# Side-chain swaps in a minibinder against ribosomal protein bL17

The target is bacterial large ribosomal subunit protein bL17.

Target sequence: MRHKNTTKKLDREKAPRKAMLENLATSLVLYEKIVTTEAKAKTMKPLVEKLITRSKIKSVHNKQQLSQIVPDKKAVQKLLDVLGPRYKERAGGYTRIIKVGPRQGDGAKMVQIELV

Starting binder sequence: QKEPVAFLEPDADEAMMEAVLEAFAKRITPAQAEEFRRKFREAKKEVGPDQNMLFVVDKNGVTVKFIPQ

Here is the predicted structure of the unmutated complex.
């Protein structure tokens, strides 16, 4: 029996599901530092940065857009009340990815993604 | 205060668990690290192939949530 299609297809362009990305982004907003795989961190990074950019302007439109992506009310409130003001003078680059620990493991790189 | 948090796939191994604990190192106690190891091993027995594991460490213990992929 051969398993030639499973691992290689999963390694190429595994796109995280929308719900998982939303949960990851919500967690990063709430906790500000998360250890995860490099693939997940790189995929969620542009989403979180978009959320922070929109949170800089408190408007009904921006609150609605944030709520569509981040269903957690505490996370939306933190974006508008804390993170938007924190990064008001910064034009992007609100997150960074840091290598975590040794390179050992199943071949997936572990990183910490955090708010700057 | 920010709680140490890790988001891991169902195929995470012991080496990845130890890398997480190294990243947490100065933010957790040895007792919290040992509870994390216990909870990680328990979660590995329960997690499905279409789920991920979210671990949160706080003063009351280690919480594990299973998150759909």
């Amino acid at each position: 029996m051969r398993h030639k299609n499973t691992t290689k297809k999963l390694d190429r362009e595994k796109a995280p599901r929308k719900a998982m990305l939303e949960n990851l982004a919500t967690s990063l907003v709430l906790y500000e530092k998360i250890v995860t795989t490099e693939a997940k961190a790189k995929t969620m990074k542009p989403l979180v940065e978009k959320l922070i950019t929109r949170s800089k302007i408190k408007s009904v439109h921006n609150k609605q857009q944030l709520s569509q992506i981040v269903p957690d009310k505490k996370a939306v409130q933190k974006l508008l009340d804390v993170l938007g003001p924190r990064y008001k003078e910064r034009a992007g680059g609100y997150t960074r990815i840091i290598k975590v620990g040794p390179r050992q493991g199943d071949g997936a790189k572990m990183v910490q993604i955090e708010l700057v | 205060q920010k709680e140490p948090v890790a988001f891991l796939e169902p195929d995470a191994d012991e080496a990845m668990m130890e890398a997480v604990l190294e990243a947490f190192a100065k933010r957790i106690t040895p007792a919290q690290a040992e509870e994390f190891r216990r909870k990680f091993r328990e979660a590995k027995k329960e997690v499905g192939p279409d789920q991920n594991m979210l671990f949160v460490v706080d003063k009351n213990g280690v919480t594990v949530k299973f998150i759909p992929q």

All structures and binding outcomes here are computed predictions, not measurements.

## D13Y

Binder D13 sits in a loop and makes no lasting contact with the target. For D13Y, the computed result is tighter binding than the starting design, so this candidate becomes the baseline. Y13 grazes target D106, G107 and A108. With so little contact, the benefit may come from removing a negative charge near target D106.

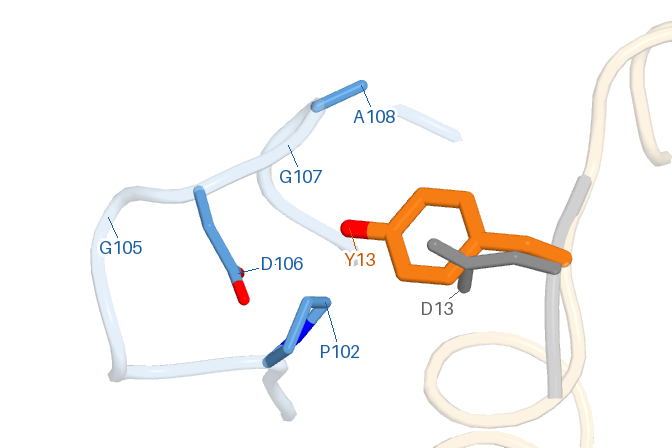
D13Y near target D106, G107 and A108, with the old side chain gray, the new one orange and target residues blue. Here and below, any dashes link polar atoms that lie close in one sampled model; the text goes by what most predictions agree on, which may be fewer bonds.

## V56I+I67L

Binder V56, in strand 2, rests against target Y31, and I67, in strand 3, against target N23. The pair merits a look because it improves predicted binding, and both swaps join the baseline. Each keeps its partner, while target N23 gains packing from binder F7 and a hydrogen bond from the P68 backbone. The strands may settle more snugly, though neither swap can be credited alone.

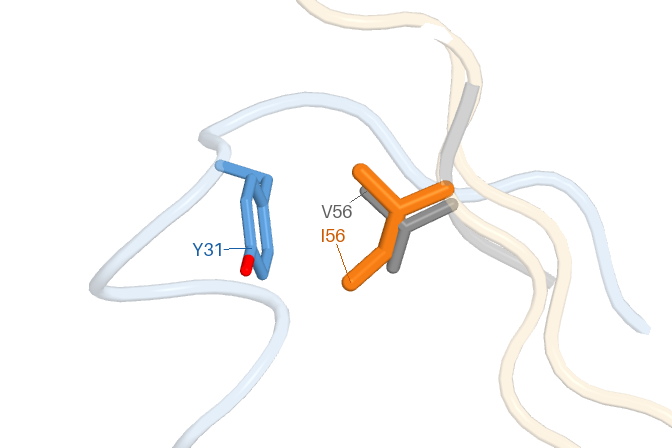
V56I beside target Y31.

## I56F+P68T

Binder I56 packs against target Y31, while P68, in strand 3, touches target A19 and hydrogen-bonds through its backbone to target N23. With these swaps, the binder is expected to bind far less strongly, and the baseline stands. The candidate cannot be placed reliably on the target. A ring at 56 may be too bulky, or losing proline may loosen the chain's end.

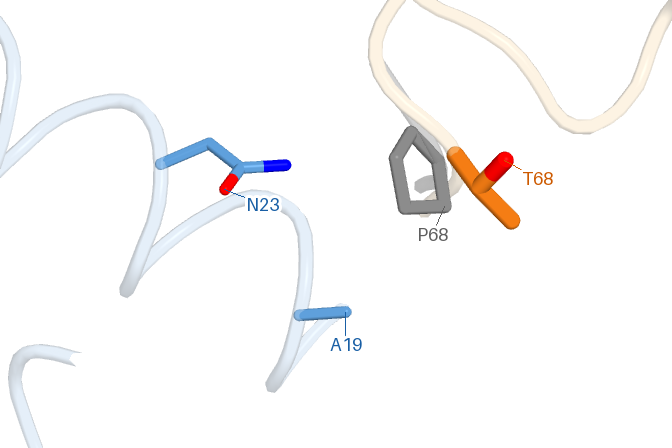
P68T with target A19 and N23.

## F7R+R27A

Binder F7, in strand 1, lies against target M20, N23, L24 and K40. R27, in helix 1, hydrogen-bonds to target Q112 but sits near the like charge of target K33. The modelled interface is likely far worse than the baseline's, so neither swap is kept. No dependable bound arrangement emerges. Putting a positive charge in a largely nonpolar patch beside target K40 is a plausible cause, though R27A may contribute.

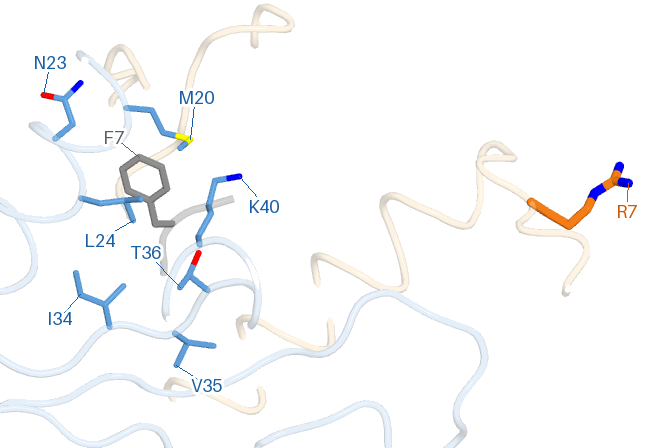
F7R laid onto the earlier design's pose, among target M20, N23, L24 and K40.

## K2L+Y13T

Both binder positions are in loops. K2 no longer holds the salt bridge it made with target E32 in the starting design, and Y13 is now modelled hydrogen-bonding to the backbone of target A108. Predicted affinity goes up, and both swaps enter the baseline.

L2 packs against target E32, T13 brushes target D106, and binder M16 gains contact with target A108. Leucine may suit the aliphatic part of the glutamate, while threonine keeps position 13 uncharged. Their contributions cannot be separated.

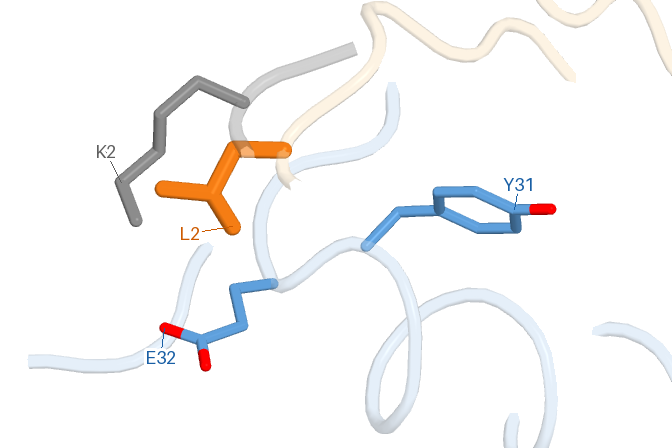
K2L beside target Y31 and E32.

## E3V

Binder loop residue E3 leans on target Y31. Computed binding for E3V is essentially unaltered, so the baseline keeps E3. V3 only skims target Y31 and K33, while binder L2 picks up contact with that lysine. The small loss and gain may cancel.

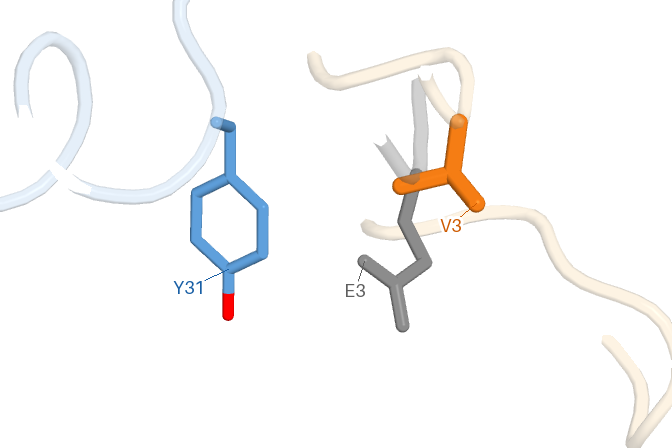
E3V next to target Y31.

## I56Y

Binder I56 gives target Y31 an aliphatic packing partner in strand 2. I56Y is instructive because it severely impairs predicted binding, and it is dropped. Although larger, Y56 hardly reaches target Y31. Together with the candidate containing I56F, this suggests that a rigid aromatic ring fits poorly where isoleucine sits.

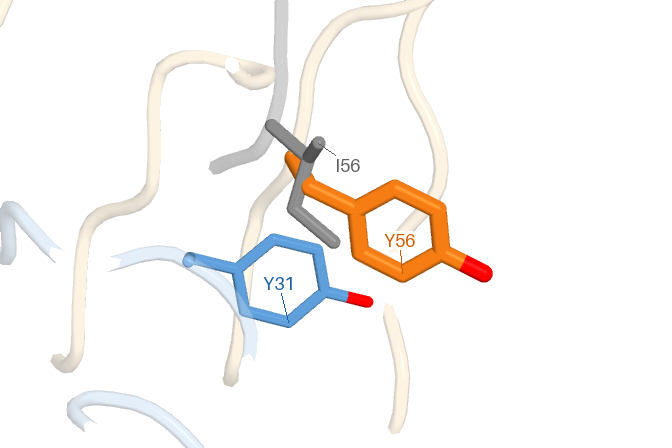
I56Y next to target Y31.

## V20L

Binder V20, in helix 1, meets V35 on a target strand. With leucine here, the binder is predicted to bind far less strongly, so V20 stays. L20 still touches target V35, but binder A19 loses its contact with target M110. The longer side chain probably props the helix away from the target, which would make even this conservative swap costly.

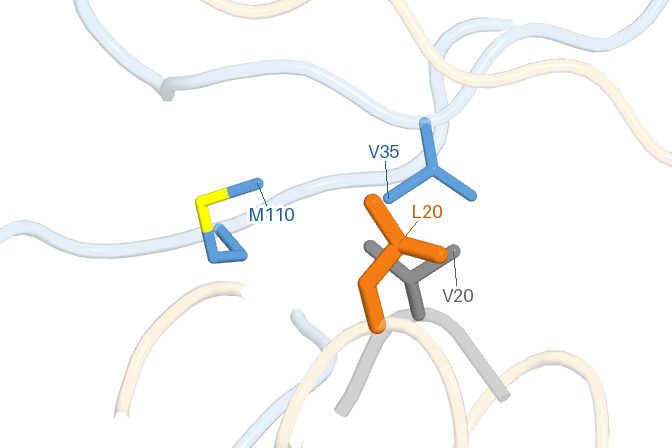
V20L with target V35 and M110.

## A6S+L8R

In binder strand 1, A6 lightly touches target V35, and L8 does the same with target M110. The computed interface is likely much poorer than the baseline's, and the pair is set aside. There is no trustworthy pose from which to read contacts. Two more polar side chains might disturb the strand or the binder's own fold, but that is conjecture.

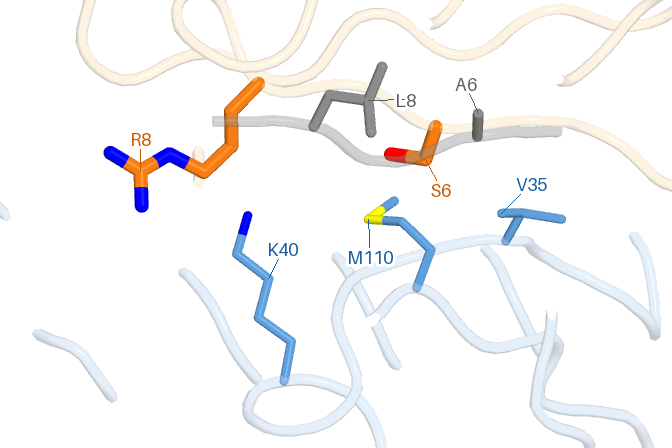
A6S+L8R with target V35, K40 and M110.

## A23W

Binder A23, in helix 1, sits against target V100. Predicted affinity goes down with A23W, and the baseline is unchanged. W23 reaches target I98, V100 and Q112 and hydrogen-bonds to the last. However, binder A19, V20 and R27 lose their respective contacts with target M110, V35 and Q112. The large ring seems to make its contacts at the expense of the rest of the helix.

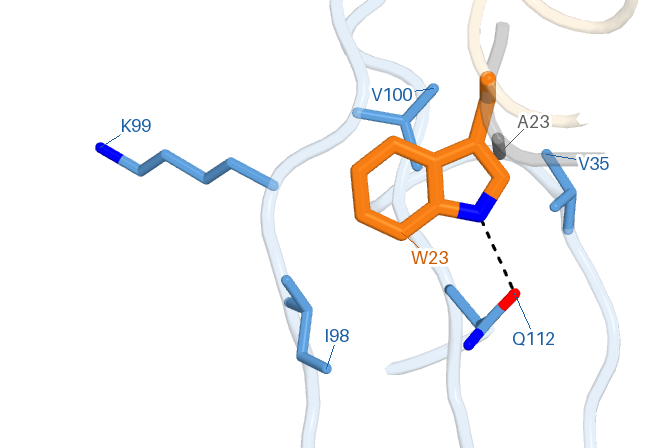
A23W with target V35, I98, V100 and Q112.

## V5M+L54H

Binder V5, in strand 1, packs against target Y31 and I34 and pairs backbone to backbone with target V35. L54, in strand 2, just reaches target S27. Computed binding is much weaker, and neither swap is carried forward.

M5 adds target S27 to valine's contacts, H54 meets target N23, and binder L2 gains target Y31. Meanwhile binder F7 loses target N23, and R27 loses its hydrogen bond to target Q112. Either new side chain could be crowding out more useful interactions.

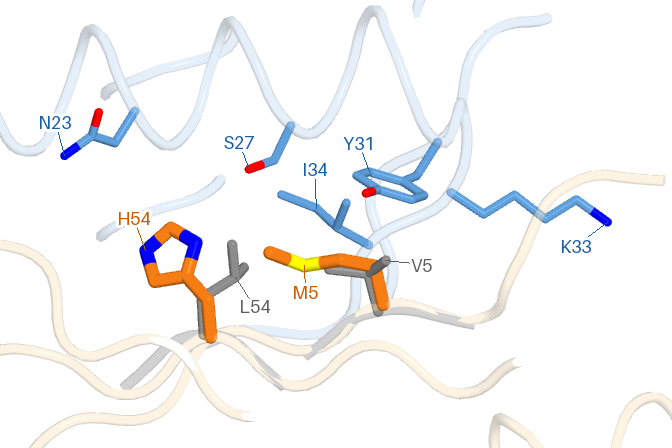
V5M+L54H with target N23, S27, Y31 and I34.

## F7M+L54Q

Binder F7 spans target M20, N23, L24 and K40, while L54 grazes target S27. This candidate is of interest because predicted binding hardly moves, and the baseline stays. M7 keeps the backbone hydrogen bonds to target V35 and T36 but packs only against L24. Q54 hydrogen-bonds to target S27, and binder L2 and A6 gain packing with target Y31 and V35, respectively. These additions may offset the missing ring.

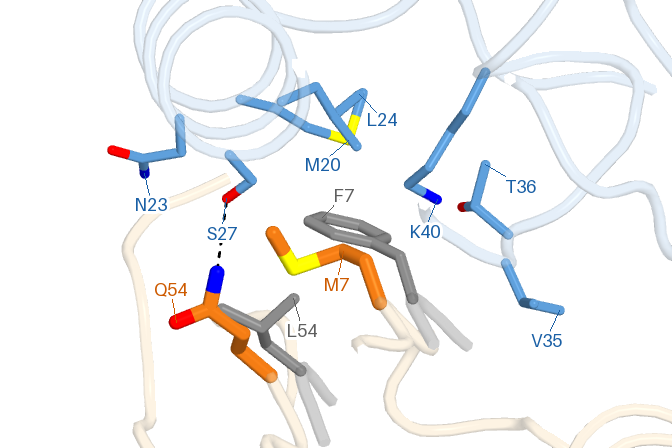
F7M+L54Q with target M20, N23, L24, S27 and K40.

## L2K+V5L

Binder L2 lies against target E32, and V5 against target Y31 and I34. Edited this way, the binder is expected to bind less strongly, so both swaps are dropped. K2 makes only glancing contact with target Y31 and E32. L5 keeps valine's partners and adds target S27, while binder F7 gains target I34. Lost packing at position 2 or extra bulk at position 5 could be responsible.

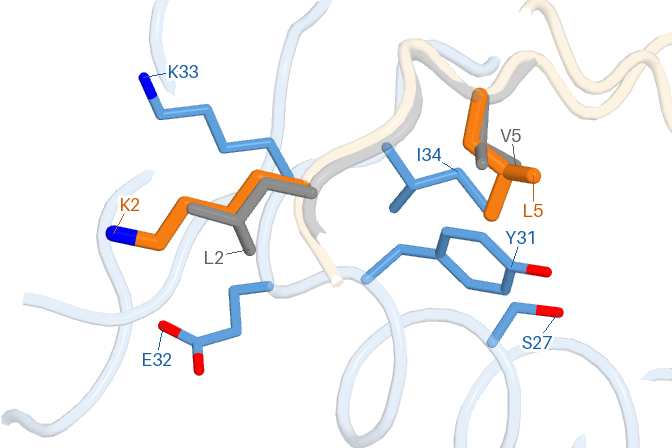
L2K+V5L with target S27, Y31, E32 and I34.

## M16W

Binder M16, in helix 1, contacts target A108 and M110. The modelled interface for M16W is likely on a par with the baseline's, and methionine is retained. W16 keeps both partners and adds target T37, while binder L2 gains target Y31. The site appears to have room for a large ring without rewarding it.

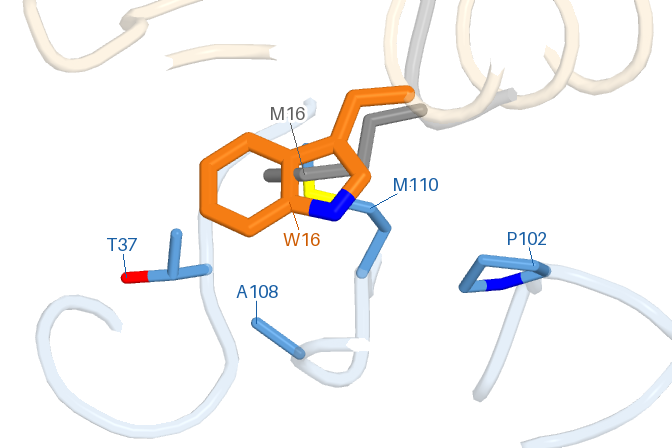
M16W with target T37, A108 and M110.

## E3P

Binder E3 touches target Y31 from the loop ahead of strand 1. Predicted affinity rises with E3P, which joins the baseline. P3 holds the same contact, binder L2 also settles against target Y31, and binder A19 gains target P102. Proline often packs well against aromatic rings and restricts the backbone, so it may steady this loop in a way valine does not.

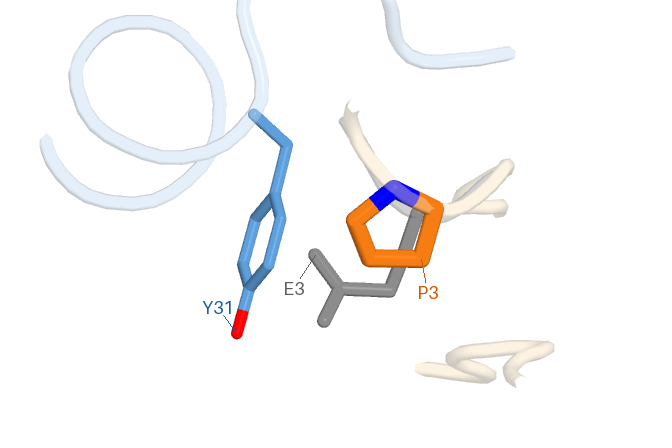
E3P beside target Y31.

## V5L+P68K

Binder V5 sits against target Y31 and I34, and P68 against target A19. The computed result is weaker binding, and the baseline holds. L5 again adds target S27, while K68 merely brushes target N23. Binder F7 trades target N23 for I34, and binder L8 gains target M110. Leucine may shift strand 1, but the loss of proline's contact could matter as much.

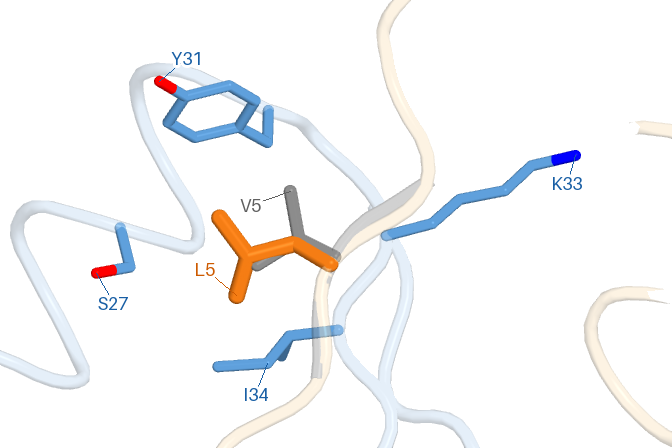
V5L with target S27, Y31, K33 and I34.

## E9D+F24H

Binder loop residue E9 packs against target K40 and forms a salt bridge with it. F24, in helix 1, touches target V35. The pair is worth noting because it leaves predicted binding about the same, and it is not adopted. D9 keeps the salt bridge without the packing, H24 still meets target V35, and binder Q69 gains target R17. Preserving the charge and a ring may be enough.

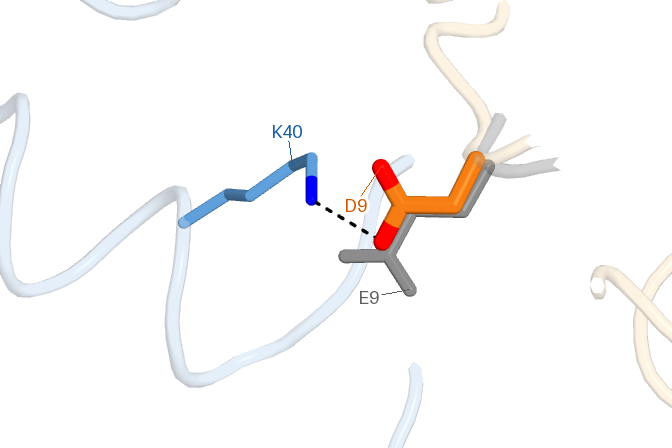
E9D beside target K40.

## F7L+L67V

Binder F7 covers target M20, N23, L24 and K40, and L67 also rests on target N23. With both shortened, the binder is predicted to hold the target less strongly, so the baseline remains. L7 keeps its backbone hydrogen bonds but packs only against target L24, and V67 has no persistent contact. Binder L8 gains target M110, apparently too little to replace the lost packing on the target helices.

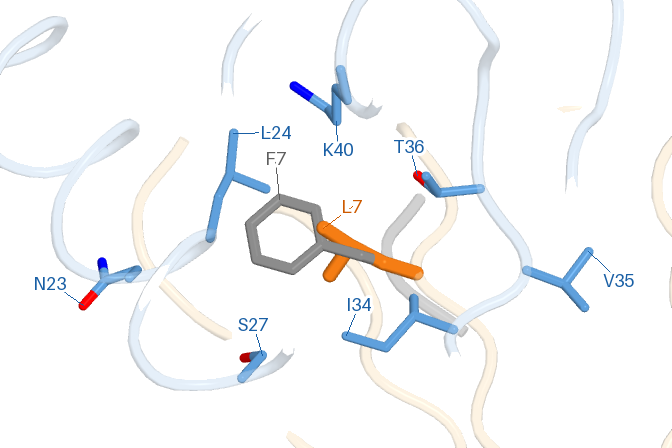
F7L with target N23, L24, V35, T36 and K40.

## V5F+F7D

Binder V5 and F7 both pair with the backbone of target V35. V5 packs against target Y31 and I34, and F7 against the patch around target L24. The predicted interface is likely far worse than the baseline's, and neither swap is kept. The bound position is too uncertain to assign contacts. A ring may overfill position 5, and aspartate at 7 would probably be costly to bury.

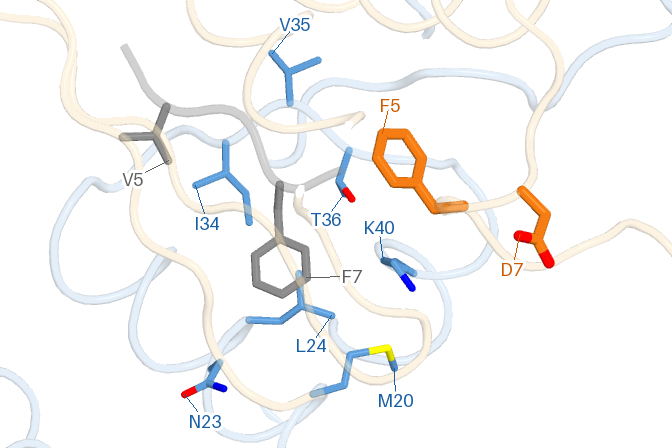
V5F+F7D laid onto the earlier design's pose, with target M20, L24, I34, V35 and K40.

## The resulting design

The best design overall carries K2L+E3P+D13T+V56I+I67L relative to the start. It is predicted to bind far better than the starting design, and its interface is modelled with confidence.

Final binder sequence: QLPPVAFLEPDATEAMMEAVLEAFAKRITPAQAEEFRRKFREAKKEVGPDQNMLFIVDKNGVTVKFLPQ

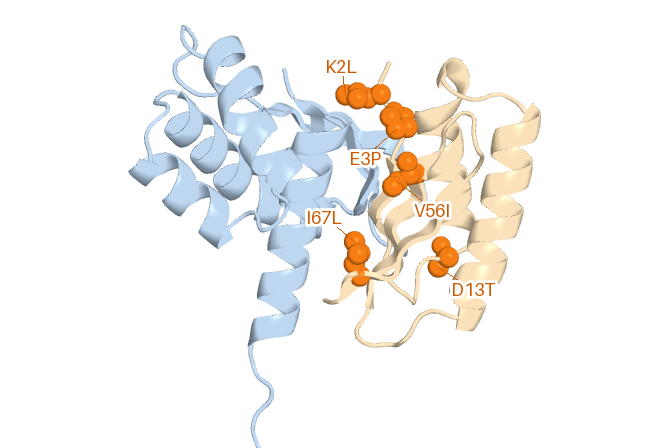
The whole final complex, with the target pale blue, the binder pale orange and side chains that differ from the start as orange spheres.

## What bL17 wants from a binder

The predictions favor a binder strand that hydrogen-bonds through its backbone to target V35 and T36, with valine at position 5 and a large nonpolar side chain, such as phenylalanine, at 7. Methionine at 7 is tolerated alongside L54Q. Every candidate that enlarges position 5 or charges position 7 fares worse, although each carries a second swap. Making positions 6 and 8 polar together is also disfavored.

Around target Y31, the models prefer binder L2, P3 and I56, and aromatic rings at 56 are best avoided. Binder L67 and P68 cover target N23 and A19. An acidic side chain at position 9 pairs with target K40, whereas an uncharged one is preferred at 13, near target D106.

Along binder helix 1, the predictions favor compact V20 and A23 against target V35 and V100. Position 16 accepts methionine or tryptophan, and position 24 accepts phenylalanine or, alongside E9D, histidine. Extra bulk at 20 or 23 is best avoided, since it costs neighboring contacts and weakens predicted binding.